# Mutating a minibinder against a single-stranded DNA-binding protein

The target was the single-stranded DNA-binding protein of Bifidobacterium.

Target sequence: MALDPSIAVIRGRLAADPELRTTRGGANVASFRVLSSGWERDTAGQRVDVTPTSWQCEAWRDLADHIGASLVKGSQVIITAHPRTDHYQTRDGADRWATRWVVDDIGASLKTATVQITRTRRDHTPGPSTPPASAPAPNPTGPATDPFAGYGQPDPGYDDYEQSDPEF

Starting binder: NYRRVNELLQYLFDQDEIPAKEFIEIMEEMMEGAGLSEKNKKILRKALKKLAKSPSIVNIDDMMDILFLFMTLLEADQ

Backbone model:
């Protein structure tokens, strides 16, 4: 059964250094807030400026570690994320809803900085069995469906060289 | 409504440091343009005054602290 995913592209600056912690299950989590200018489209499709927005973001596992090692207060970033809305009650019993943005991917914006790339050692493990480009002719058209999607790749080194083109 | 506030915010995002006088003037304009309550303007002005005690240049770290406070106070006014 397919879910109805929502994905936002978030641009802005980190309000503070990421907070890093480890859950009881041993998973690393990075929490941080991004400040962005605000806009939306009116019914005529024209841009209308609205109040600036902040985004409460969280990232998990290796991505959390890389964020903590790479980004600091004031870092300018570009993020893809999906929402997770939690319900809770205040001490006074009022119902409240909070949205957290689970980071799918994040990059440092090069508009105001340069970067130095350090690759992780685990990313050099191709699928040895598949001279990977036995890829039968590049997937000529199909939707970008990974036959193994949904189950977490067993190994980060699996041939993600077949990831979609960046843009064109 | 918020066009000038967002323009100033983007301008600040493009700075790594800024003269303190210029930063304070921008923050005053943003507070007014965003319609921050007088109570919350006082809170932000205290933080700006504390910031201006030392350097004549505001760095990105101090700027982000003030911007985060501004956004927090703006949300509280809602």

The structures and binding effects described here were all computed, and would need experiments to confirm them.

## Trial 1: Arg3 to Asn, Phe13 to Val, Leu67 to Pro

On binder helix 1, Arg3 formed a salt bridge with target Asp49, and Phe13 lay against target Arg13 and Leu35. Leu67, on helix 4, only grazed that leucine. With these mutations, affinity was expected to fall sharply. No reliable binding mode emerged; proline may have broken helix 4, though the other substitutions could have contributed.

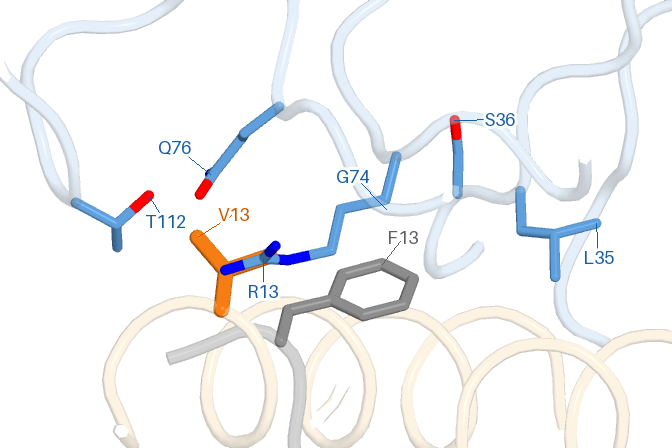
Phe13 to Val, with the old side chain gray, the new one orange, and target residues including Arg13 and Leu35 blue. In every panel, a dashed line is a polar contact in that particular model; the text follows the consensus of the predictions, so the two can differ.

## Trial 2: Phe13 to Trp

This mutation enlarged the binder ring resting on target Arg13 and Leu35. Predicted binding dropped. Tryptophan kept both contacts and the backbone hydrogen bond to Arg13, and reached target Ser36, but binder Ile60 lost its packing against Arg13. Accommodating the larger ring apparently cost more than it gained in this setting.

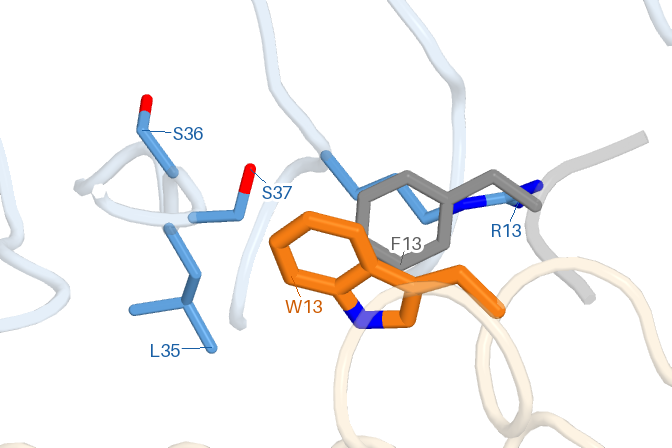
Phe13 to Trp beside target Arg13, Leu35, Ser36 and Ser37.

## Trial 3: Tyr2 to Phe, Phe68 to Met, Met71 to Arg

Binder Tyr2, on helix 1, lay along target Asp49, Val50 and Thr51. On helix 4, Phe68 covered target Ala15, Arg33 and Leu35, and Met71 covered Leu35, Pro52 and Thr53. For modelled binding, the combination was severely detrimental. It gave no convincing complex, plausibly because arginine brought charge onto a nonpolar patch.

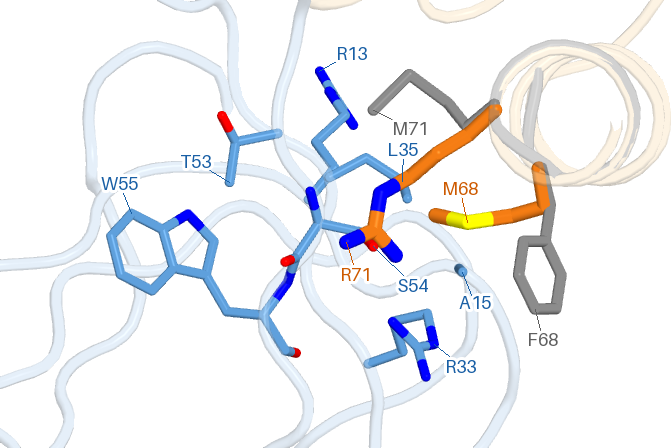
Met71 to Arg and Phe68 to Met near target Arg33, Leu35 and Thr53.

## Trial 4: Asp61 to Ser, Met71 to Ile, Thr72 to Leu

Along binder helix 4, Asp61 touched target Lys73, Met71 sat on target Leu35, Pro52 and Thr53, and Thr72 had no steady partner. So mutated, the binder was predicted to grip better, and it became the working design.

Ser61 gained a hydrogen bond to Lys73, Ile71 kept methionine's contacts, and Leu72 remained unengaged, while binder Ile60 left target Arg13. The new bond or the less flexible isoleucine may have helped, but neither was tested alone.

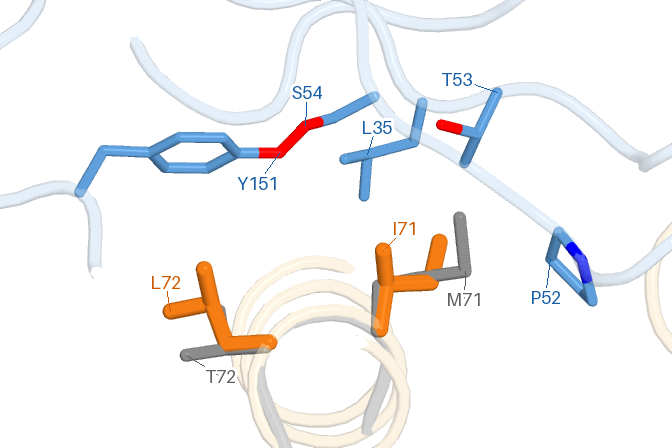
Met71 to Ile and Thr72 to Leu with target Leu35, Pro52 and Thr53.

## Trial 5: Ile60 to Gln, Met64 to Asn, Glu75 to Leu

Binder Met64, on helix 4, spanned target Arg13, Leu35, Lys73 and Gly74, whereas Ile60 and Glu75 on the same helix only skimmed the target. After these mutations, computed affinity decreased greatly. The binder found no definite placement, perhaps because short, polar asparagine could not replace methionine's broad packing.

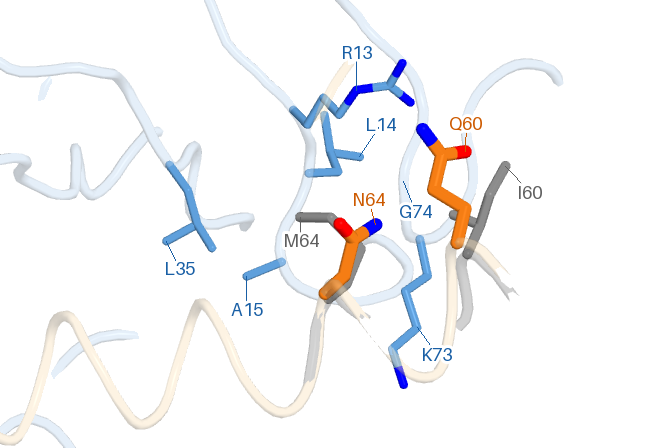
Met64 to Asn and Ile60 to Gln near target Arg13, Lys73 and Gly74.

## Trial 6: Leu9 to Lys, Asp14 to Glu, Leu74 to Ile

Binder Leu9 and Leu74 met target Pro52 from helices 1 and 4, with Leu9 also touching target Ser37. Binder Asp14 brushed target Arg13 and Thr112. Predicted binding fell steeply, and the complex was left uncertain. A charged lysine against the proline ring seemed the likeliest cause, the other mutations being conservative.

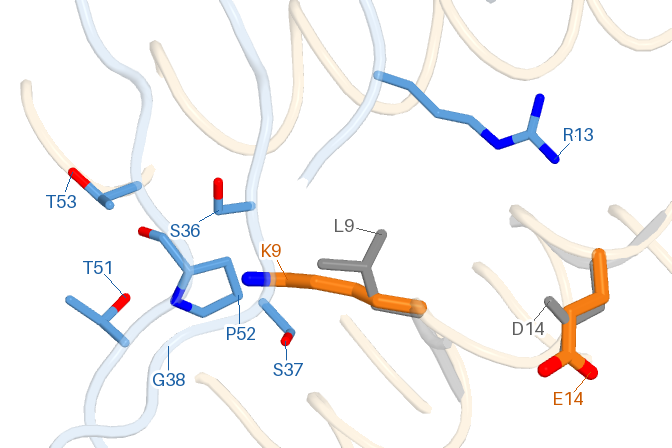
Leu9 to Lys and Asp14 to Glu with target Arg13, Ser37 and Pro52.

## Trial 7: Tyr2 to Ile, Ile71 to Arg, Leu74 to Thr

Binder Tyr2 rested on target Asp49 through Thr51, while binder Ile71 and Leu74 shared target Pro52. As far as binding went, the set was predicted to be very harmful. No dependable arrangement appeared, probably because charged and polar groups had replaced much of the proline's hydrophobic cover.

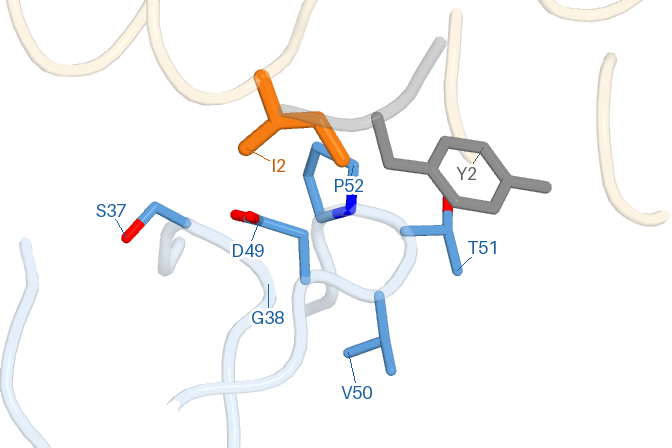
Tyr2 to Ile beside target Asp49, Val50 and Thr51.

## Trial 8: Val5 to Ile, Phe13 to Arg, Leu74 to Phe

Binder Val5, on helix 1, and Leu74 both touched target Pro52, and binder Phe13 lay on target Arg13 and Leu35. With these mutations, the modelled grip was far worse.

The binder shifted. Its Ile5 still met Pro52, but Phe74 only grazed target Thr51, and the new arginine sat against target Arg11, bonding through its backbone to target Gln76. Binder Asp14 gained a salt bridge with target Lys111, while Met64, Phe68 and Ile71 on helix 4 each lost some packing. Repulsion between arginines may have encouraged the move.

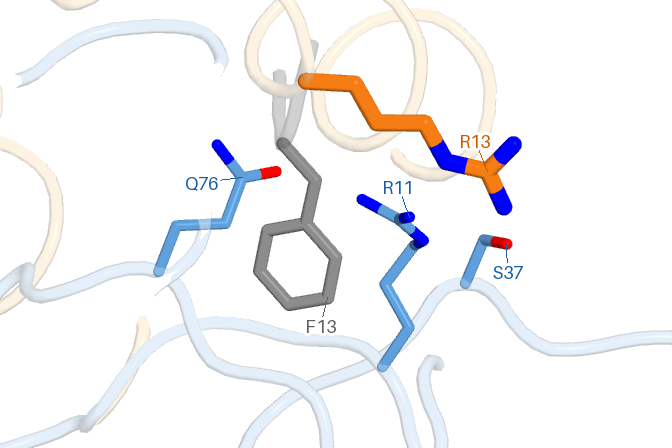
Phe13 to Arg with target Arg11, Ser37 and Gln76.

## Trial 9: Phe13 to Leu, Ile71 to Leu, Leu74 to His

Binder Phe13 and Ile71 both contacted target Leu35, and binder Leu74 met target Pro52. Given these replacements, affinity was expected to decrease sharply. No trustworthy contacts remained to explain why, although losing the phenyl ring or placing polar histidine by the proline could have mattered.

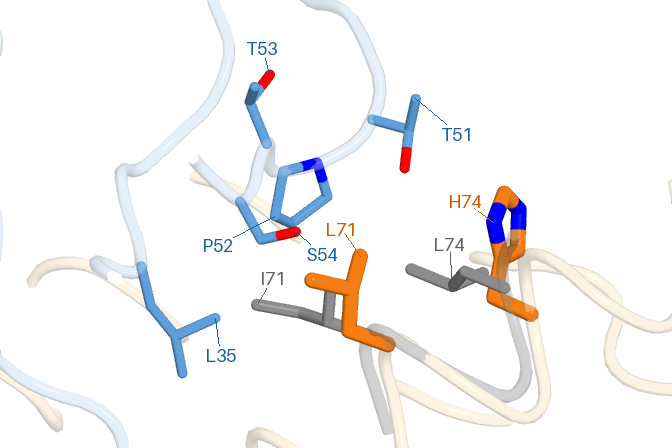
Ile71 to Leu and Leu74 to His near target Leu35 and Pro52.

## Trial 10: Phe13 to Trp, Phe68 to Met, Glu75 to Gly

Binder Phe13 covered target Arg13 and Leu35, Phe68 covered target Ala15, Arg33 and Leu35, and Glu75 skimmed target Thr53 and Ser54. Computed binding dropped.

Trp13 added target Ser37, but Met68 traded phenylalanine's partners for target Pro52, and Gly75 made no lasting contact. Binder Tyr2 and Asn6 also let go of target Asp49, and binder Val5 of Pro52, suggesting that helix 1 sat less well.

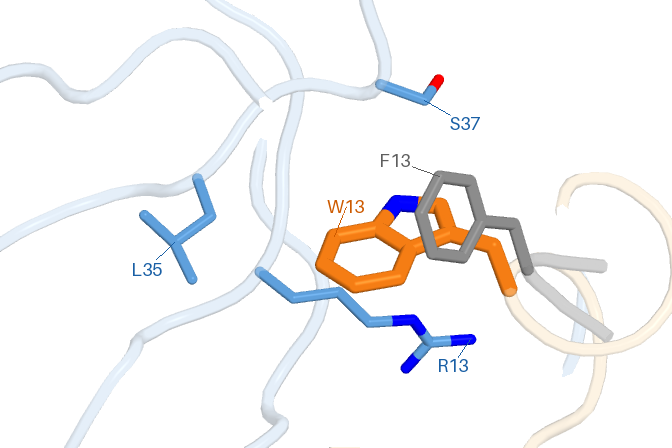
Phe13 to Trp against target Arg13, Leu35 and Ser37.

## Trial 11: Phe13 to Tyr, Leu74 to Lys, Glu75 to Asp

Binder Phe13 leaned on target Arg13 and Leu35, Leu74 on target Pro52, and Glu75 lightly on target Thr53 and Ser54. For predicted binding, the mutations were strongly detrimental. The binder's position was unresolved; a lysine charge by the proline or a poorly accommodated tyrosine hydroxyl might have been responsible.

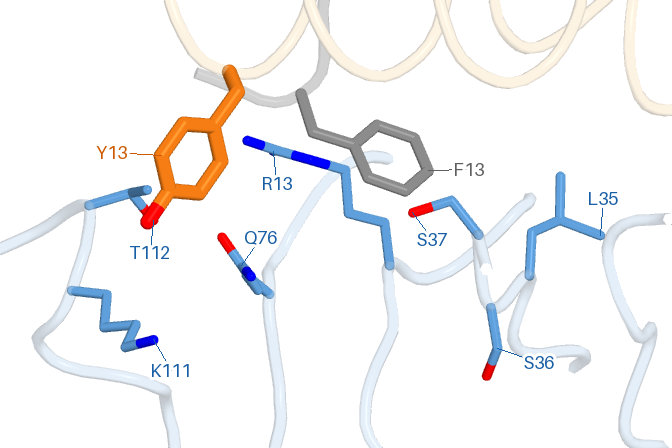
Phe13 to Tyr among target Arg13, Leu35, Ser36 and Ser37.

## Trial 12: Asn6 to Thr, Asp14 to Gly, Glu75 to Gln

On binder helix 1, Asn6 hydrogen-bonded to target Asp49 and the backbones of target Gly38 and Val50. Binder Asp14 and Glu75 were peripheral. This variant was predicted to hold the target far less well. It had no settled binding mode, possibly because threonine lacked the amide that had served those partners together.

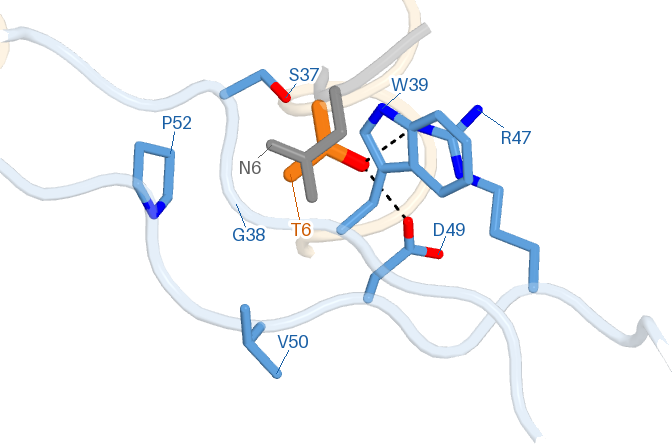
Asn6 to Thr with target Gly38, Asp49 and Val50.

## Trial 13: Leu9 to Tyr, Ile71 to Thr, Glu75 to Val

Binder Leu9 fitted against target Ser37 and Pro52, Ile71 against target Leu35, Pro52 and Thr53, and Glu75 just reached Thr53. With these mutations, estimated affinity decreased greatly. No credible complex resulted. Tyrosine may have crowded the site, while threonine offered less hydrophobic surface.

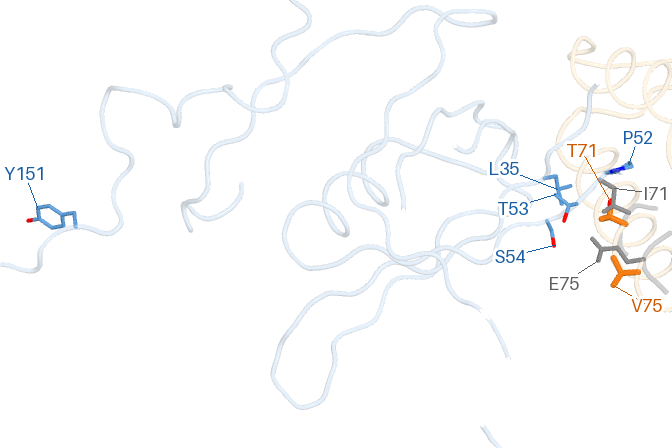
Ile71 to Thr and Glu75 to Val near target Leu35, Pro52 and Thr53.

## Trial 14: Gln10 to Glu

Gln10, on binder helix 1, touched and hydrogen-bonded to target Ser37. With glutamate there, predicted binding rose, and the mutation joined the working design.

Glu10 preserved both interactions and added a salt bridge to target Arg47. Binder Arg3 gained a hydrogen bond to that arginine's backbone, despite their like charges, and binder Ile60 settled against target Gly74. The benefit probably came from adding a complementary charge with almost no change in shape.

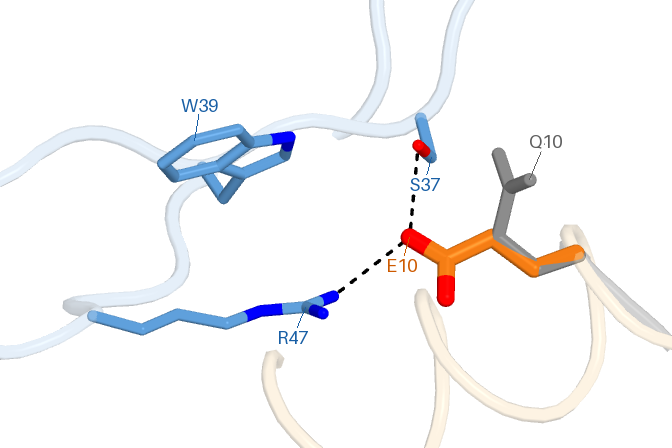
Gln10 to Glu beside target Ser37, Trp39 and Arg47.

## Trial 15: Arg3 to Val, Asn6 to Phe, Ile60 to Ser

Binder Arg3 and Asn6 both engaged target Asp49 and nearby backbone, while binder Ile60 touched target Gly74. In terms of computed binding, the set was highly damaging. The binder could not be placed reliably, presumably because nonpolar side chains could supply neither the salt bridge nor the hydrogen bonds.

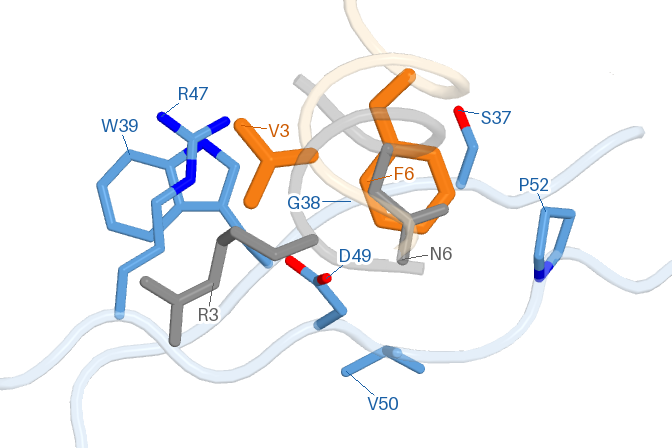
Asn6 to Phe and Arg3 to Val with target Gly38, Arg47 and Asp49.

## Trial 16: Val5 to Thr, Phe13 to Trp, Phe68 to Glu

Binder Val5 touched target Pro52, Phe13 met target Arg13 and Leu35, and Phe68 lay over target Ala15, Arg33 and Leu35. The mutated binder was predicted to grip better, and all three mutations entered the working design.

Glu68 retained the ring's partners and formed a salt bridge with Arg33. Trp13 extended to target Ser36 and Ser37, while Thr5 scarcely reached Pro52. Binder Asp14 now paired with target Arg13, Leu72 met target Arg33, and Glu75 hydrogen-bonded to target Thr53, although binder Ile60 and Met64 lost some packing. Since tryptophan alone had been unfavorable, the new charge pairs offered a plausible explanation, but no mutation could be credited separately.

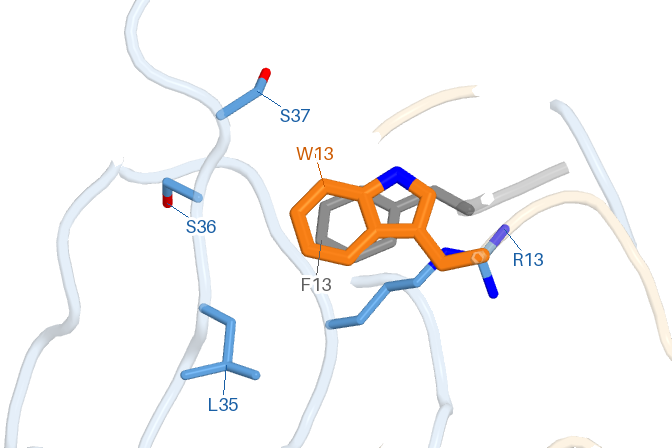
Phe13 to Trp with target Arg13, Leu35, Ser36 and Ser37.

## Trial 17: Met64 to Gln, Ile71 to Glu, Leu72 to Phe

Binder Met64 lay on target Lys73 and Gly74, Ile71 on target Leu35 and Pro52 through Ser54, and Leu72 on target Arg33. After these mutations, affinity was expected to fall a long way. No well-defined complex formed; glutamate at 71, like arginine earlier, probably put charge where hydrocarbon fitted better.

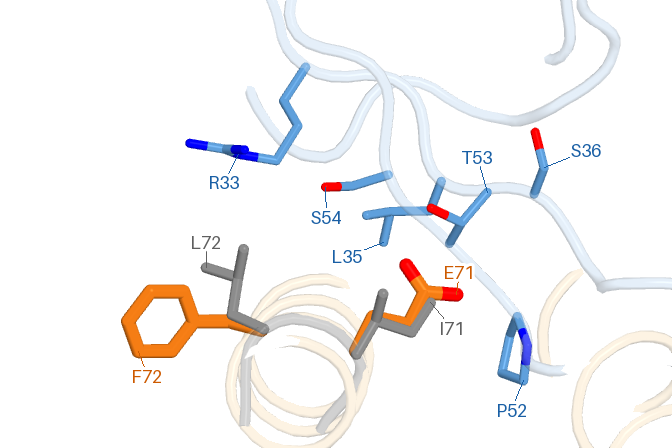
Ile71 to Glu and Leu72 to Phe near target Arg33, Leu35 and Pro52.

## Trial 18: Arg3 to Met

Binder Arg3 formed a salt bridge with target Asp49 but also lay against positively charged target Arg47. Given methionine, predicted binding stayed about level, and the working design kept arginine. Met3 simply rested on Asp49, so the lost attraction and the relieved repulsion may have roughly cancelled.

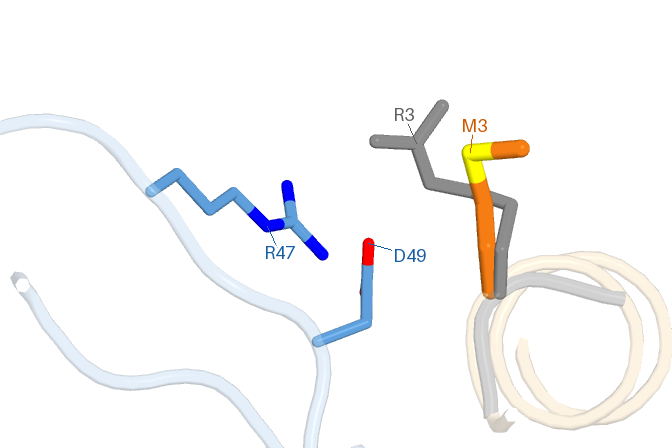
Arg3 to Met beside target Arg47 and Asp49.

## The final design and what the target favored

The best design came from trial 16 and was predicted to bind far better than the starting binder, with a confidently modelled interface. It carried Val5 to Thr, Gln10 to Glu, Phe13 to Trp, Asp61 to Ser, Phe68 to Glu, Met71 to Ile and Thr72 to Leu.

Final sequence: NYRRTNELLEYLWDQDEIPAKEFIEIMEEMMEGAGLSEKNKKILRKALKKLAKSPSIVNISDMMDILELFILLLEADQ

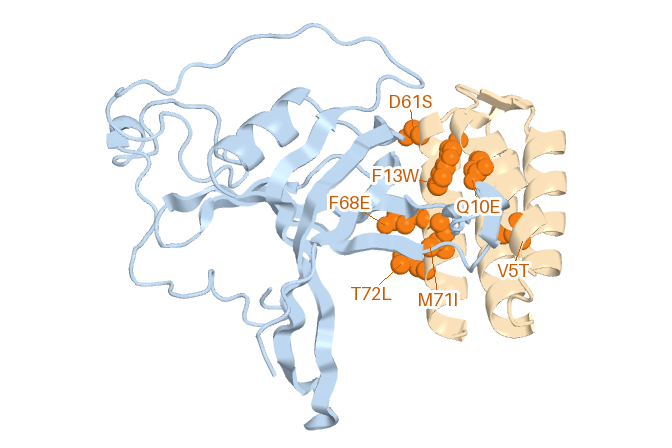
The whole final complex, with the target pale blue, the binder pale orange, and side chains that differ from the start as orange spheres.

The predictions favored a hydrophobic center built from helices 1 and 4. Binder Leu9, Ile71 and Leu74 covered target Pro52, an aromatic residue at binder position 13 lay on target Arg13 and Leu35, and binder Met64 met target Lys73 and Gly74. Whether tryptophan belonged at 13 seemed to depend on the accompanying mutations.

Around that center, they favored acidic side chains facing the target's basic ones: binder Glu10, Asp14, Asp65 and Glu68 paired with target Arg47, Arg13, Lys73 and Arg33, respectively. Only Glu10's benefit was isolated. Binder Asn6, Ser61 and Glu75 supplied hydrogen bonds, while position 3 accepted arginine or methionine.

The warnings were less certain, because they came from combined mutations. The predictions argued against charge at binder positions 9, 71 and 74, nonaromatic residues at 13, polar replacements for Met64, loss of the Asn6 amide, and proline within helix 4.